Designing a minibinder against a sigma-70 region 4 domain protein

The target is an RNA polymerase sigma-70 region 4 domain-containing protein from Peptostreptococcaceae, and the sequence shown may be one domain of it. The binder is a minibinder of 70 residues.

Target sequence: MTEEMTDIKKMEELFKKYRMLKNEIEGINISIKHIGQRGMEYSGMPQATGISDKVQKNYNELEKLKREKFDKEIEIEQVDNMLKLLTEEEYKIIKLRYFDQLEIVKVASKTNMHINTYYNKRAIIFDKIIPYAKYFKLIK

Starting binder, the first reference: MSEEEIEELVADLFMRVGELVEDAKNATPEERKEIREAAESILAQMEQLVREGKADESDLDEMRAIVEQI

Modelled complex:
Amino acid sequence: MTEEMTDIKKMEELFKKYRMLKNEIEGINISIKHIGQRGMEYSGMPQATGISDKVQKNYNELEKLKREKFDKEIEIEQVDNMLKLLTEEEYKIIKLRYFDQLEIVKVASKTNMHINTYYNKRAIIFDKIIPYAKYFKLIK
Amino acid sequence: MSEEEIEELVADLFMRVGELVEDAKNATPEERKEIREAAESILAQMEQLVREGKADESDLDEMRAIVEQI
Repeated sequence: MTEEMTDIKKMEELFKKYRMLKNEIEGINISIKHIGQRGMEYSGMPQATGISDKVQKNYNELEKLKREKFDKEIEIEQVDNMLKLLTEEEYKIIKLRYFDQLEIVKVASKTNMHINTYYNKRAIIFDKIIPYAKYFKLIK
Repeated sequence: MSEEEIEELVADLFMRVGELVEDAKNATPEERKEIREAAESILAQMEQLVREGKADESDLDEMRAIVEQI
């Protein structure tokens, strides 16, 4: 059929990525904490051969993780700002479907709509946010 | 409706049916019934497109096969 994903499919992949980014940031926070604990152990050790190398490697690892975290946080902020274009009802639909990962029938039930109405509302939502996503290159 | 708009509509209908198939895997019997009803509604839209000459009979055959997974 087509070699390129539809814009709707691209938005769905963006929301999956958004959720993964949050988990990845939590993982980075855990690693940063462990690096901090390891650095405290090094500072308490005698000035033996090799300690300065371990301190430098520890610092380099920390710097890399901080840059990775920063880049992920920027993307999350852009998605959060994009979602501000939505009404409260529209945001609830996105949250239930893509962040809470409920099946469409459950999303429809929790928002008192038929499944076919869900698809109509999804189209309206994506018409609002796709232009933002393209402009800021959150999708291609 | 342009040829591109028709292609996008057909692609959207297939995507919707695929989502329903996936959701049906963990659905209760009551939920599966609702999912199948929605899939049949989408299939009816494809049937209409074929009647209008906007989609091929092969597209309809493929969609029927997908709906059977529900």

Every structure and every binding outcome described here is computed; none has been measured in an assay.

Round 1. On the binder, Asn26 lies in helix 1 and Ser41 in helix 2. What do Asn26Lys and Ser41Gln do together? Prediction: the pair comes out far behind the reference, which stays as it is. In the reference, Asn26 only grazes the target's Glu103, while Ser41 hydrogen-bonds to the target's Asn116. With both mutations the model finds no reliable placement for the binder, so no new contacts can be read. Gln is bulkier than Ser and may fit less easily beside Asn116, but the pair doesn't show which mutation does the harm.

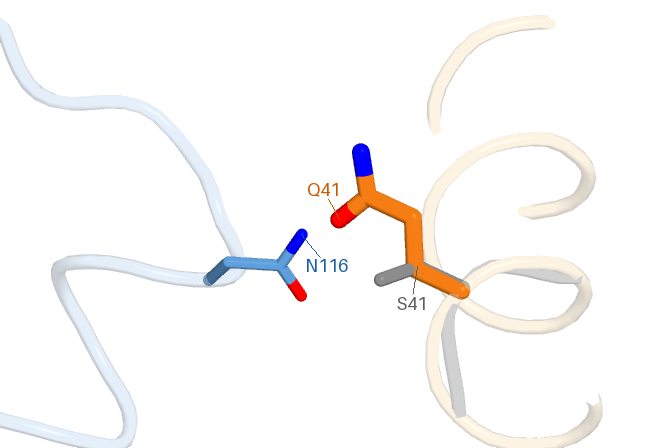
Close-up of Ser41Gln laid onto the earlier design's pose, with the old side chain gray, the new one orange and the target's Asn116 blue. Here and below, any dashes link polar atoms that lie close in one sampled model; the discussion ignores those that don't recur across predictions.

Round 2. Can two acids trade lengths, with Asp23Glu in helix 1 and Glu37Asp in helix 2? Prediction: this double mutant is expected to bind far more weakly, and the reference is kept. Asp23 has a salt bridge with the target's Arg97, packs against Glu103 and Ile104, and hydrogen-bonds to the backbone of Ile104. Glu37 has no steady contact with the target. The variant's binding pose is too uncertain to interpret. Both mutations preserve negative charge, so charge alone doesn't account for the drop.

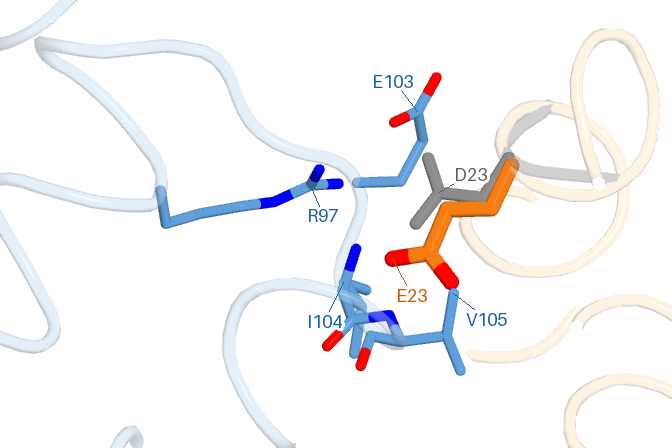
Close-up of Asp23Glu laid onto the earlier design's pose, with the target's Arg97, Glu103, Ile104 and Val105.

Round 3. What if Asp23Glu comes instead with Glu62Leu, in helix 3? Prediction: predicted affinity increases by a large margin, and both mutations are carried forward. Glu23 still packs on the target's Glu103 and Ile104, and its side chain now hydrogen-bonds to the backbone of both Ile104 and Val105. There are costs: the salt bridge with Arg97 is gone, Glu23 sits near the like-charged Glu103, and the binder's Glu34 and Ile35 lose their packing on Val105. Residue 62 touches nothing on the target before or after. The longer Glu may reach the backbone better, but the contacts don't fully explain so large a gain, and the credit can't be divided.

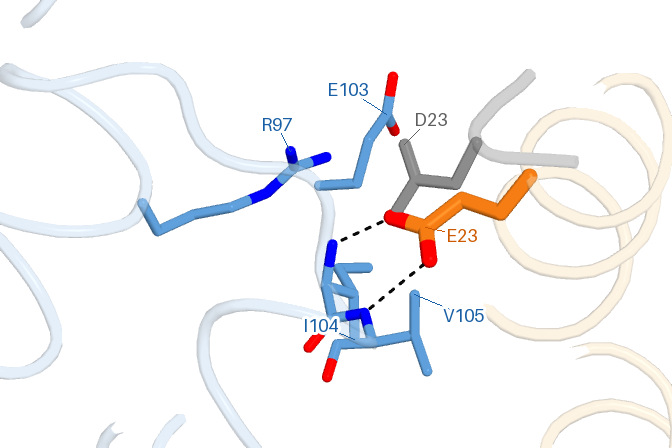
Close-up of Asp23Glu, with the target's Arg97, Glu103, Ile104 and Val105.

Round 4. How does the new reference take Arg16Gly in helix 1 with Glu34Tyr in helix 2? Prediction: it is predicted to bind far worse, so neither mutation is kept. Arg16 packs on the target's Tyr119, and its backbone hydrogen-bonds to the same residue, although its positive charge lies near the target's Arg122. Glu34 makes only slight contact with Val105 and Ile115. No trustworthy interface is modelled for the variant. Gly has no side chain to pack on Tyr119, which is a plausible part of the loss, though Tyr34 may contribute too.

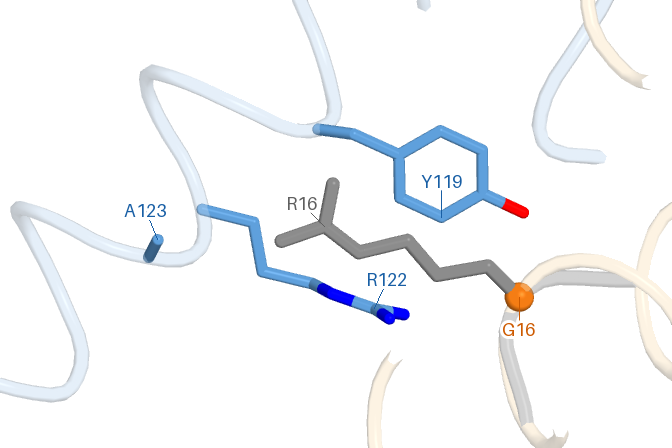
Close-up of Arg16Gly laid onto the earlier design's pose, with the target's Tyr119, Arg122 and Ala123.

Round 5. What follows from Glu23Ser in helix 1 and Ile35Val in helix 2? Prediction: the variant comes out behind, plainly but not drastically, and the reference stands. Ser23 keeps a hydrogen bond to the backbone of the target's Ile104 and packs on Val105, but loses the hydrogen bond to Val105's backbone and the packing on Glu103 and Ile104. Val35 packs on Val105 and Ile115, where Ile35 had only brushed Ile115. Elsewhere, Asn26 gains a hydrogen bond to Glu103, and Glu31 packs on Lys106. The shorter Ser probably holds this site less well, and the gains don't make up for it in the prediction.

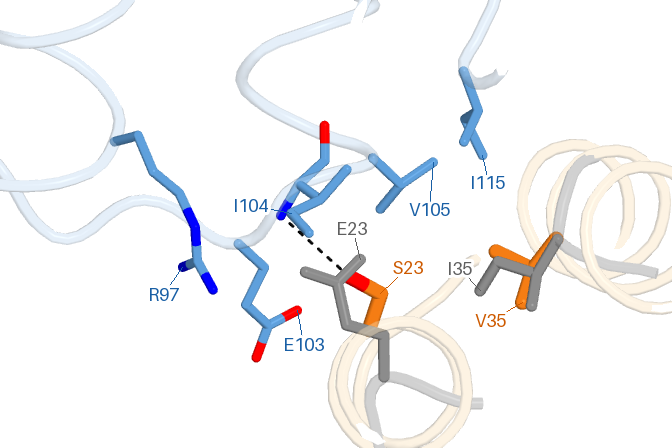
Close-up of Glu23Ser and Ile35Val, with the target's Arg97, Glu103, Ile104, Val105 and Ile115.

Round 6. In helix 2, what do Glu34Leu and Arg36Lys bring? Prediction: the pair is predicted to bind better, and both mutations join the reference. Their own contacts hardly change: residue 34 still only skims the target's Val105 and Ile115, and residue 36 has no steady contact. The differences lie elsewhere. Glu23 now forms a salt bridge with Arg97 and Ile35 packs on Val105, while Asp12 gives up its salt bridge with Arg122. Leu is a more natural neighbor than Glu for Val105 and Ile115, which may help, but nothing here separates the two mutations.

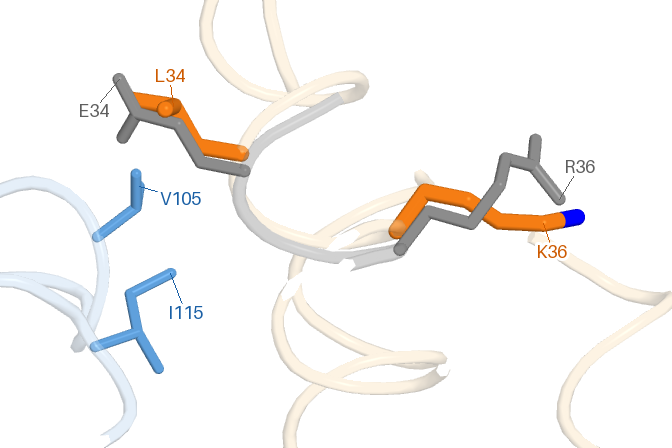
Close-up of Glu34Leu and Arg36Lys, with the target's Val105 and Ile115.

Round 7. In helix 1, can Asp12Val and Glu23Lys replace two acids? Prediction: predicted affinity decreases sharply, and the reference is unchanged. Asp12 now makes only marginal contact with the target's Ile8 and Arg122. Glu23 does much more: it has the salt bridge with Arg97, packing on Glu103 and Ile104, and hydrogen bonds to the backbone of Ile104 and Val105. The variant yields no dependable pose. Lys23 would bring a positive charge toward Arg97, a likely source of trouble, although Asp12Val is not ruled out.

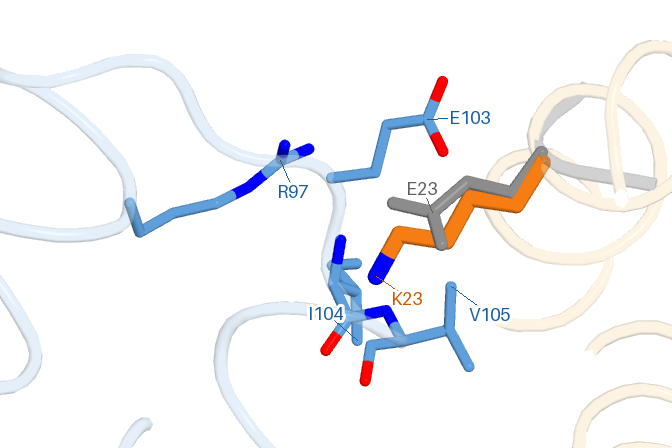
Close-up of Glu23Lys laid onto the earlier design's pose, with the target's Arg97, Glu103, Ile104 and Val105.

Round 8. What happens with Glu8Arg in helix 1 and Ser41Gly in helix 2? Prediction: predicted affinity is about level with the reference, which is retained. Residue 8 has no steady target contact in either version. Gly41 loses the hydrogen bond that Ser41 makes to the target's Asn116 and just touches that residue. Meanwhile the backbone of Ala38 gains a hydrogen bond to Asn116, and Leu20 loses its packing on Ile115. The new bond to Asn116 may offset the lost one.

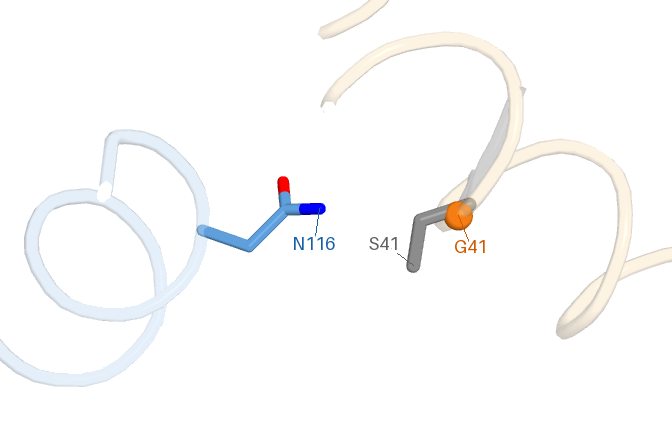
Close-up of Ser41Gly, with the target's Asn116.

Round 9. Would a larger side chain suit helix 2 at Ala38Leu, alongside Gln48Arg? Prediction: this pair is predicted to bind far more weakly, and it is set aside. Yet the list of contacts grows in places. Ala38 packs on the target's Ile115, whereas Leu38 packs on Ile115, Asn116 and Tyr119. Asp12 gains a salt bridge with Arg122, Glu19 gains one with Arg97, and Ile42 packs on Tyr119. Against that, Met15 loses Ile8, Leu20 loses Ile115, and Glu23 is no longer close to Glu103. Residue 48 has no steady contact either way. The bulk of Leu may disturb the packing from helix 1, but the contacts alone don't explain the size of the drop.

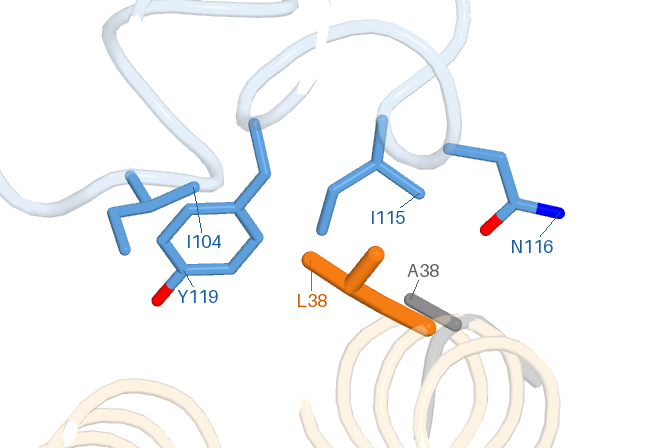
Close-up of Ala38Leu, with the target's Ile104, Ile115, Asn116 and Tyr119.

Round 10. Does Ser41Gly fare differently when its partner is Glu5Gln, in helix 1? Prediction: the variant comes out roughly even with the reference, which again stays. Residue 5 has no steady contact before or after. As with the Glu8Arg pairing, Gly41 gives up the hydrogen bond to the target's Asn116 and the backbone of Ala38 gains one to it. Leu20 keeps its packing on Ile115 this time. Two different partners with the same outcome suggest that the model tolerates Gly at position 41.

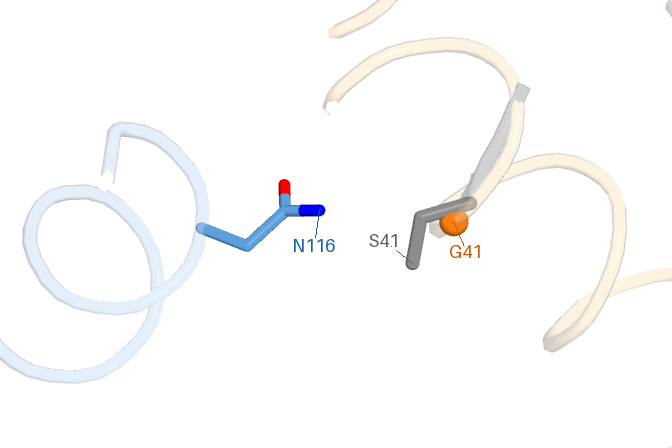
Close-up of Ser41Gly, with the target's Asn116.

Round 11. Is positive charge enough at position 16, if Arg16Lys arrives with Ala38Gln? Prediction: the double mutant is predicted to bind far worse, and the reference holds. Arg16 packs on the target's Tyr119, with a backbone hydrogen bond to it, and Ala38 packs on Ile115. The variant gives no settled pose to compare. Gln38 places a larger, polar side chain against the greasy Ile115, which probably suits it poorly. Whether Lys16 also does harm remains open.

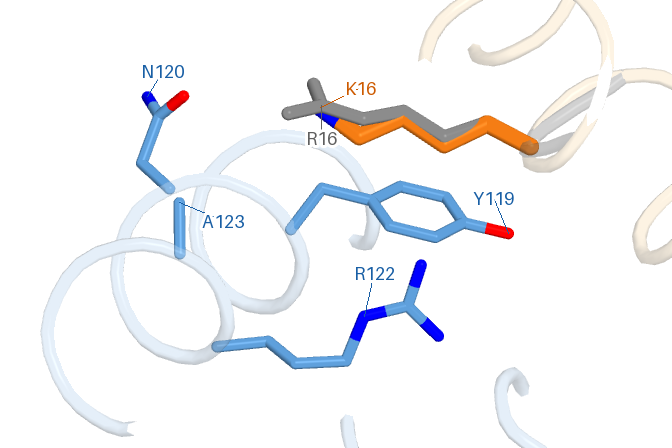
Close-up of Arg16Lys laid onto the earlier design's pose, with the target's Tyr119, Asn120, Arg122 and Ala123.

Round 12. How do two uncharged side chains in helix 1 perform, Arg16Phe and Glu23Met? Prediction: predicted affinity decreases by a wide margin, so both are dropped. The reference pairs Arg16's contacts on the target's Tyr119 with Glu23's salt bridge to Arg97 and its hydrogen bonds to the backbone of Ile104 and Val105. No firm arrangement is modelled for the variant. Met23 can't form a salt bridge with Arg97, a likely loss, but the separate effect of Phe16 is unknown.

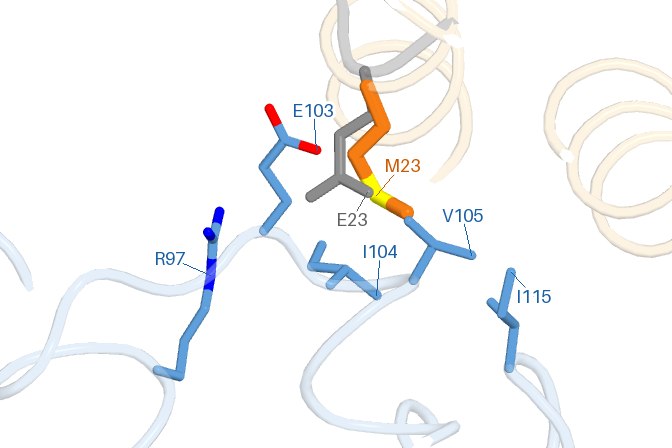
Close-up of Glu23Met laid onto the earlier design's pose, with the target's Arg97, Glu103, Ile104, Val105 and Ile115.

Round 13. In helix 2, what do Glu31Arg and Ser41Tyr do? Prediction: they come out far behind, and the reference is kept. Glu31 packs on the target's Val105 and has a salt bridge with Lys106, though it also sits near the like-charged Glu103. Ser41 hydrogen-bonds to Asn116. The model can't place the variant with confidence. Arg31 would set positive charge against Lys106, which may be unfavorable, and Tyr41 is far larger than Ser; the pair leaves their shares unresolved.

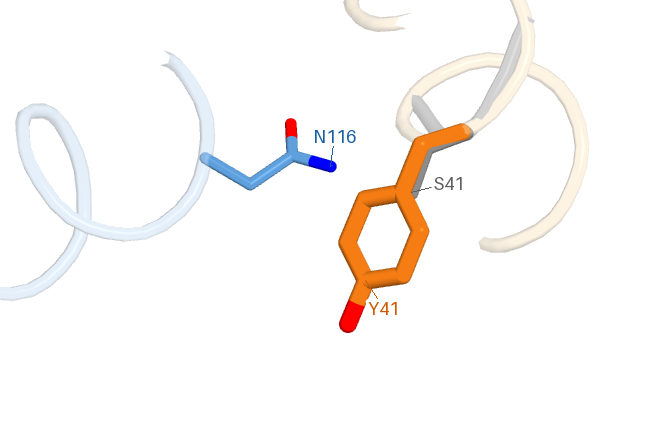
Close-up of Ser41Tyr laid onto the earlier design's pose, with the target's Asn116.

Round 14. Can the charge pattern of helix 1 be altered with Arg16Gln and Glu19Arg? Prediction: this variant is expected to bind far more weakly, and nothing is carried forward. Glu19 has a salt bridge with the target's Arg122, a hydrogen bond to Tyr119 and packing on Ile104, despite lying near the acidic Glu12. Arg16 adds its contacts with Tyr119. The variant's interface can't be read reliably. Arg19 would face Arg122 with like charge, a reasonable partial explanation.

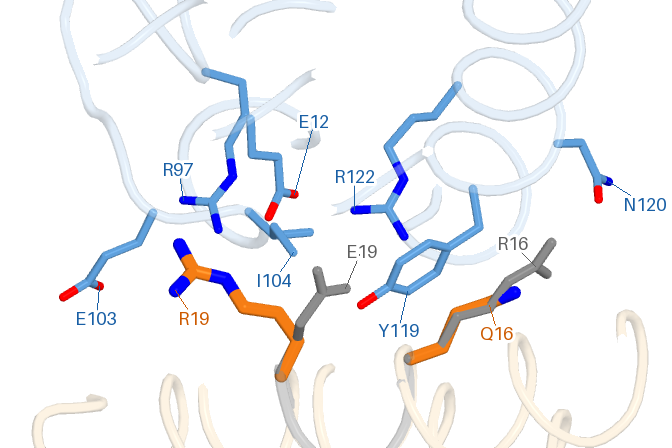
Close-up of Glu19Arg and Arg16Gln laid onto the earlier design's pose, with the target's Glu12, Arg97, Glu103, Ile104, Tyr119, Asn120 and Arg122.

Round 15. What if the same two positions become Tyr and Leu, through Arg16Tyr and Glu19Leu? Prediction: the pair is predicted to bind far worse, and the reference remains. The contacts at stake are again Arg16's with the target's Tyr119 and Glu19's with Ile104, Tyr119 and Arg122. No convincing pose emerges. Leu19 could still pack on Ile104, but it can't form the salt bridge with Arg122, which probably matters.

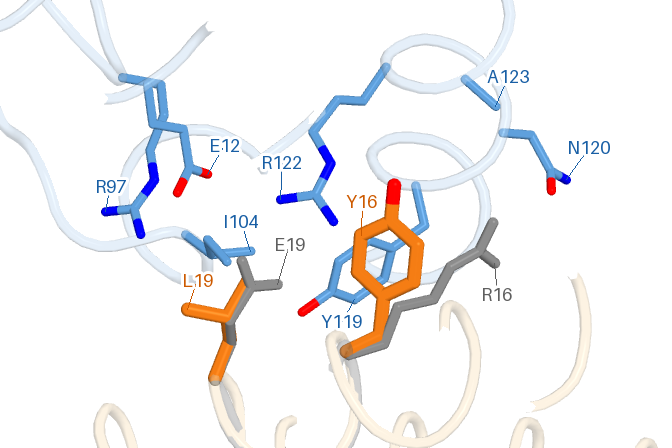
Close-up of Arg16Tyr and Glu19Leu laid onto the earlier design's pose, with the target's Glu12, Arg97, Ile104, Tyr119, Asn120, Arg122 and Ala123.

Round 16. And if both positions are acidic, with Arg16Glu and Glu19Asp? Prediction: predicted affinity decreases greatly, and the reference stands. Glu16 would remove the like charge near the target's Arg122, and Asp19 keeps its negative charge, so simple charge matching doesn't explain the result. The variant has no well-defined pose. Asp is shorter than Glu and may reach Arg122 less well, but either mutation could be responsible.

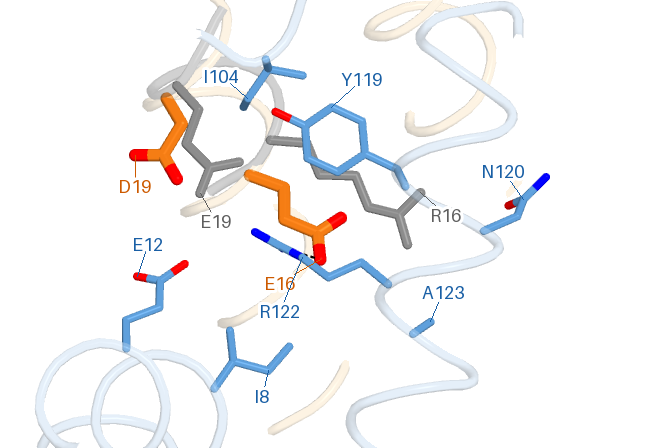
Close-up of Glu19Asp and Arg16Glu, with the target's Ile8, Glu12, Ile104, Tyr119, Asn120, Arg122 and Ala123.

The best design overall is therefore the reference from round 6, which carries Asp23Glu, Glu62Leu, Glu34Leu and Arg36Lys. It is predicted to bind far more tightly than the starting binder.

Final binder: MSEEEIEELVADLFMRVGELVEEAKNATPEERKLIKEAAESILAQMEQLVREGKADESDLDLMRAIVEQI

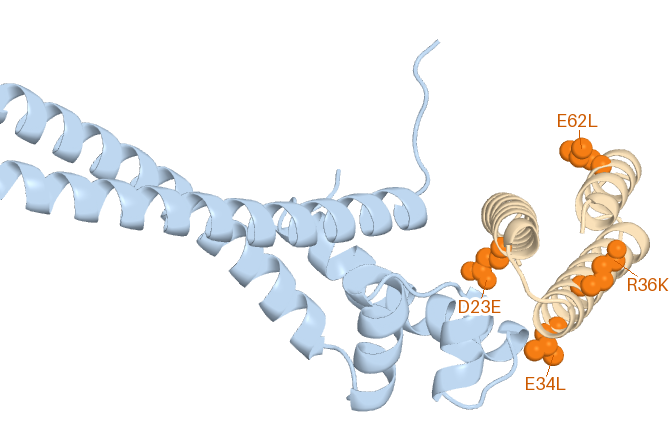
The whole final complex, with the target pale blue, the binder pale orange, and the side chains that differ from the start shown as orange spheres.

What does this target want from a binder? The predictions favor a helix 1 that carries acids at positions 19 and 23. Glu19 meets the target's Arg122 and Tyr119; Glu23 meets Arg97 and the backbone of Ile104 and Val105. Every replacement tried at either position in the improved reference lowers the prediction, always alongside another mutation. Asp23Glu itself succeeds with one partner and fails with another, so its own effect is unsettled.

Arg16 is best left alone. Gly, Lys, Phe, Gln, Tyr and Glu all accompany large predicted losses, and no single property explains them all. Met15 and Leu20 supply greasy contacts with Ile8, Ile115 and Tyr119, and are never mutated here.

On helix 2, the predictions favor Glu31 beside Lys106, Ile35 against Val105, and a small Ala38 against Ile115. Position 41 accepts Ser or Gly near Asn116, while the pairs containing Gln or Tyr there fare badly. Leu34 belongs to an improved pair, but its own share is unknown.

The things to avoid are positive charge at positions 19, 23 and 31, where the target presents Arg122, Arg97 and Lys106, and larger side chains at positions 38 and 41. These remain cautious lessons, since every mutation is tested in a pair.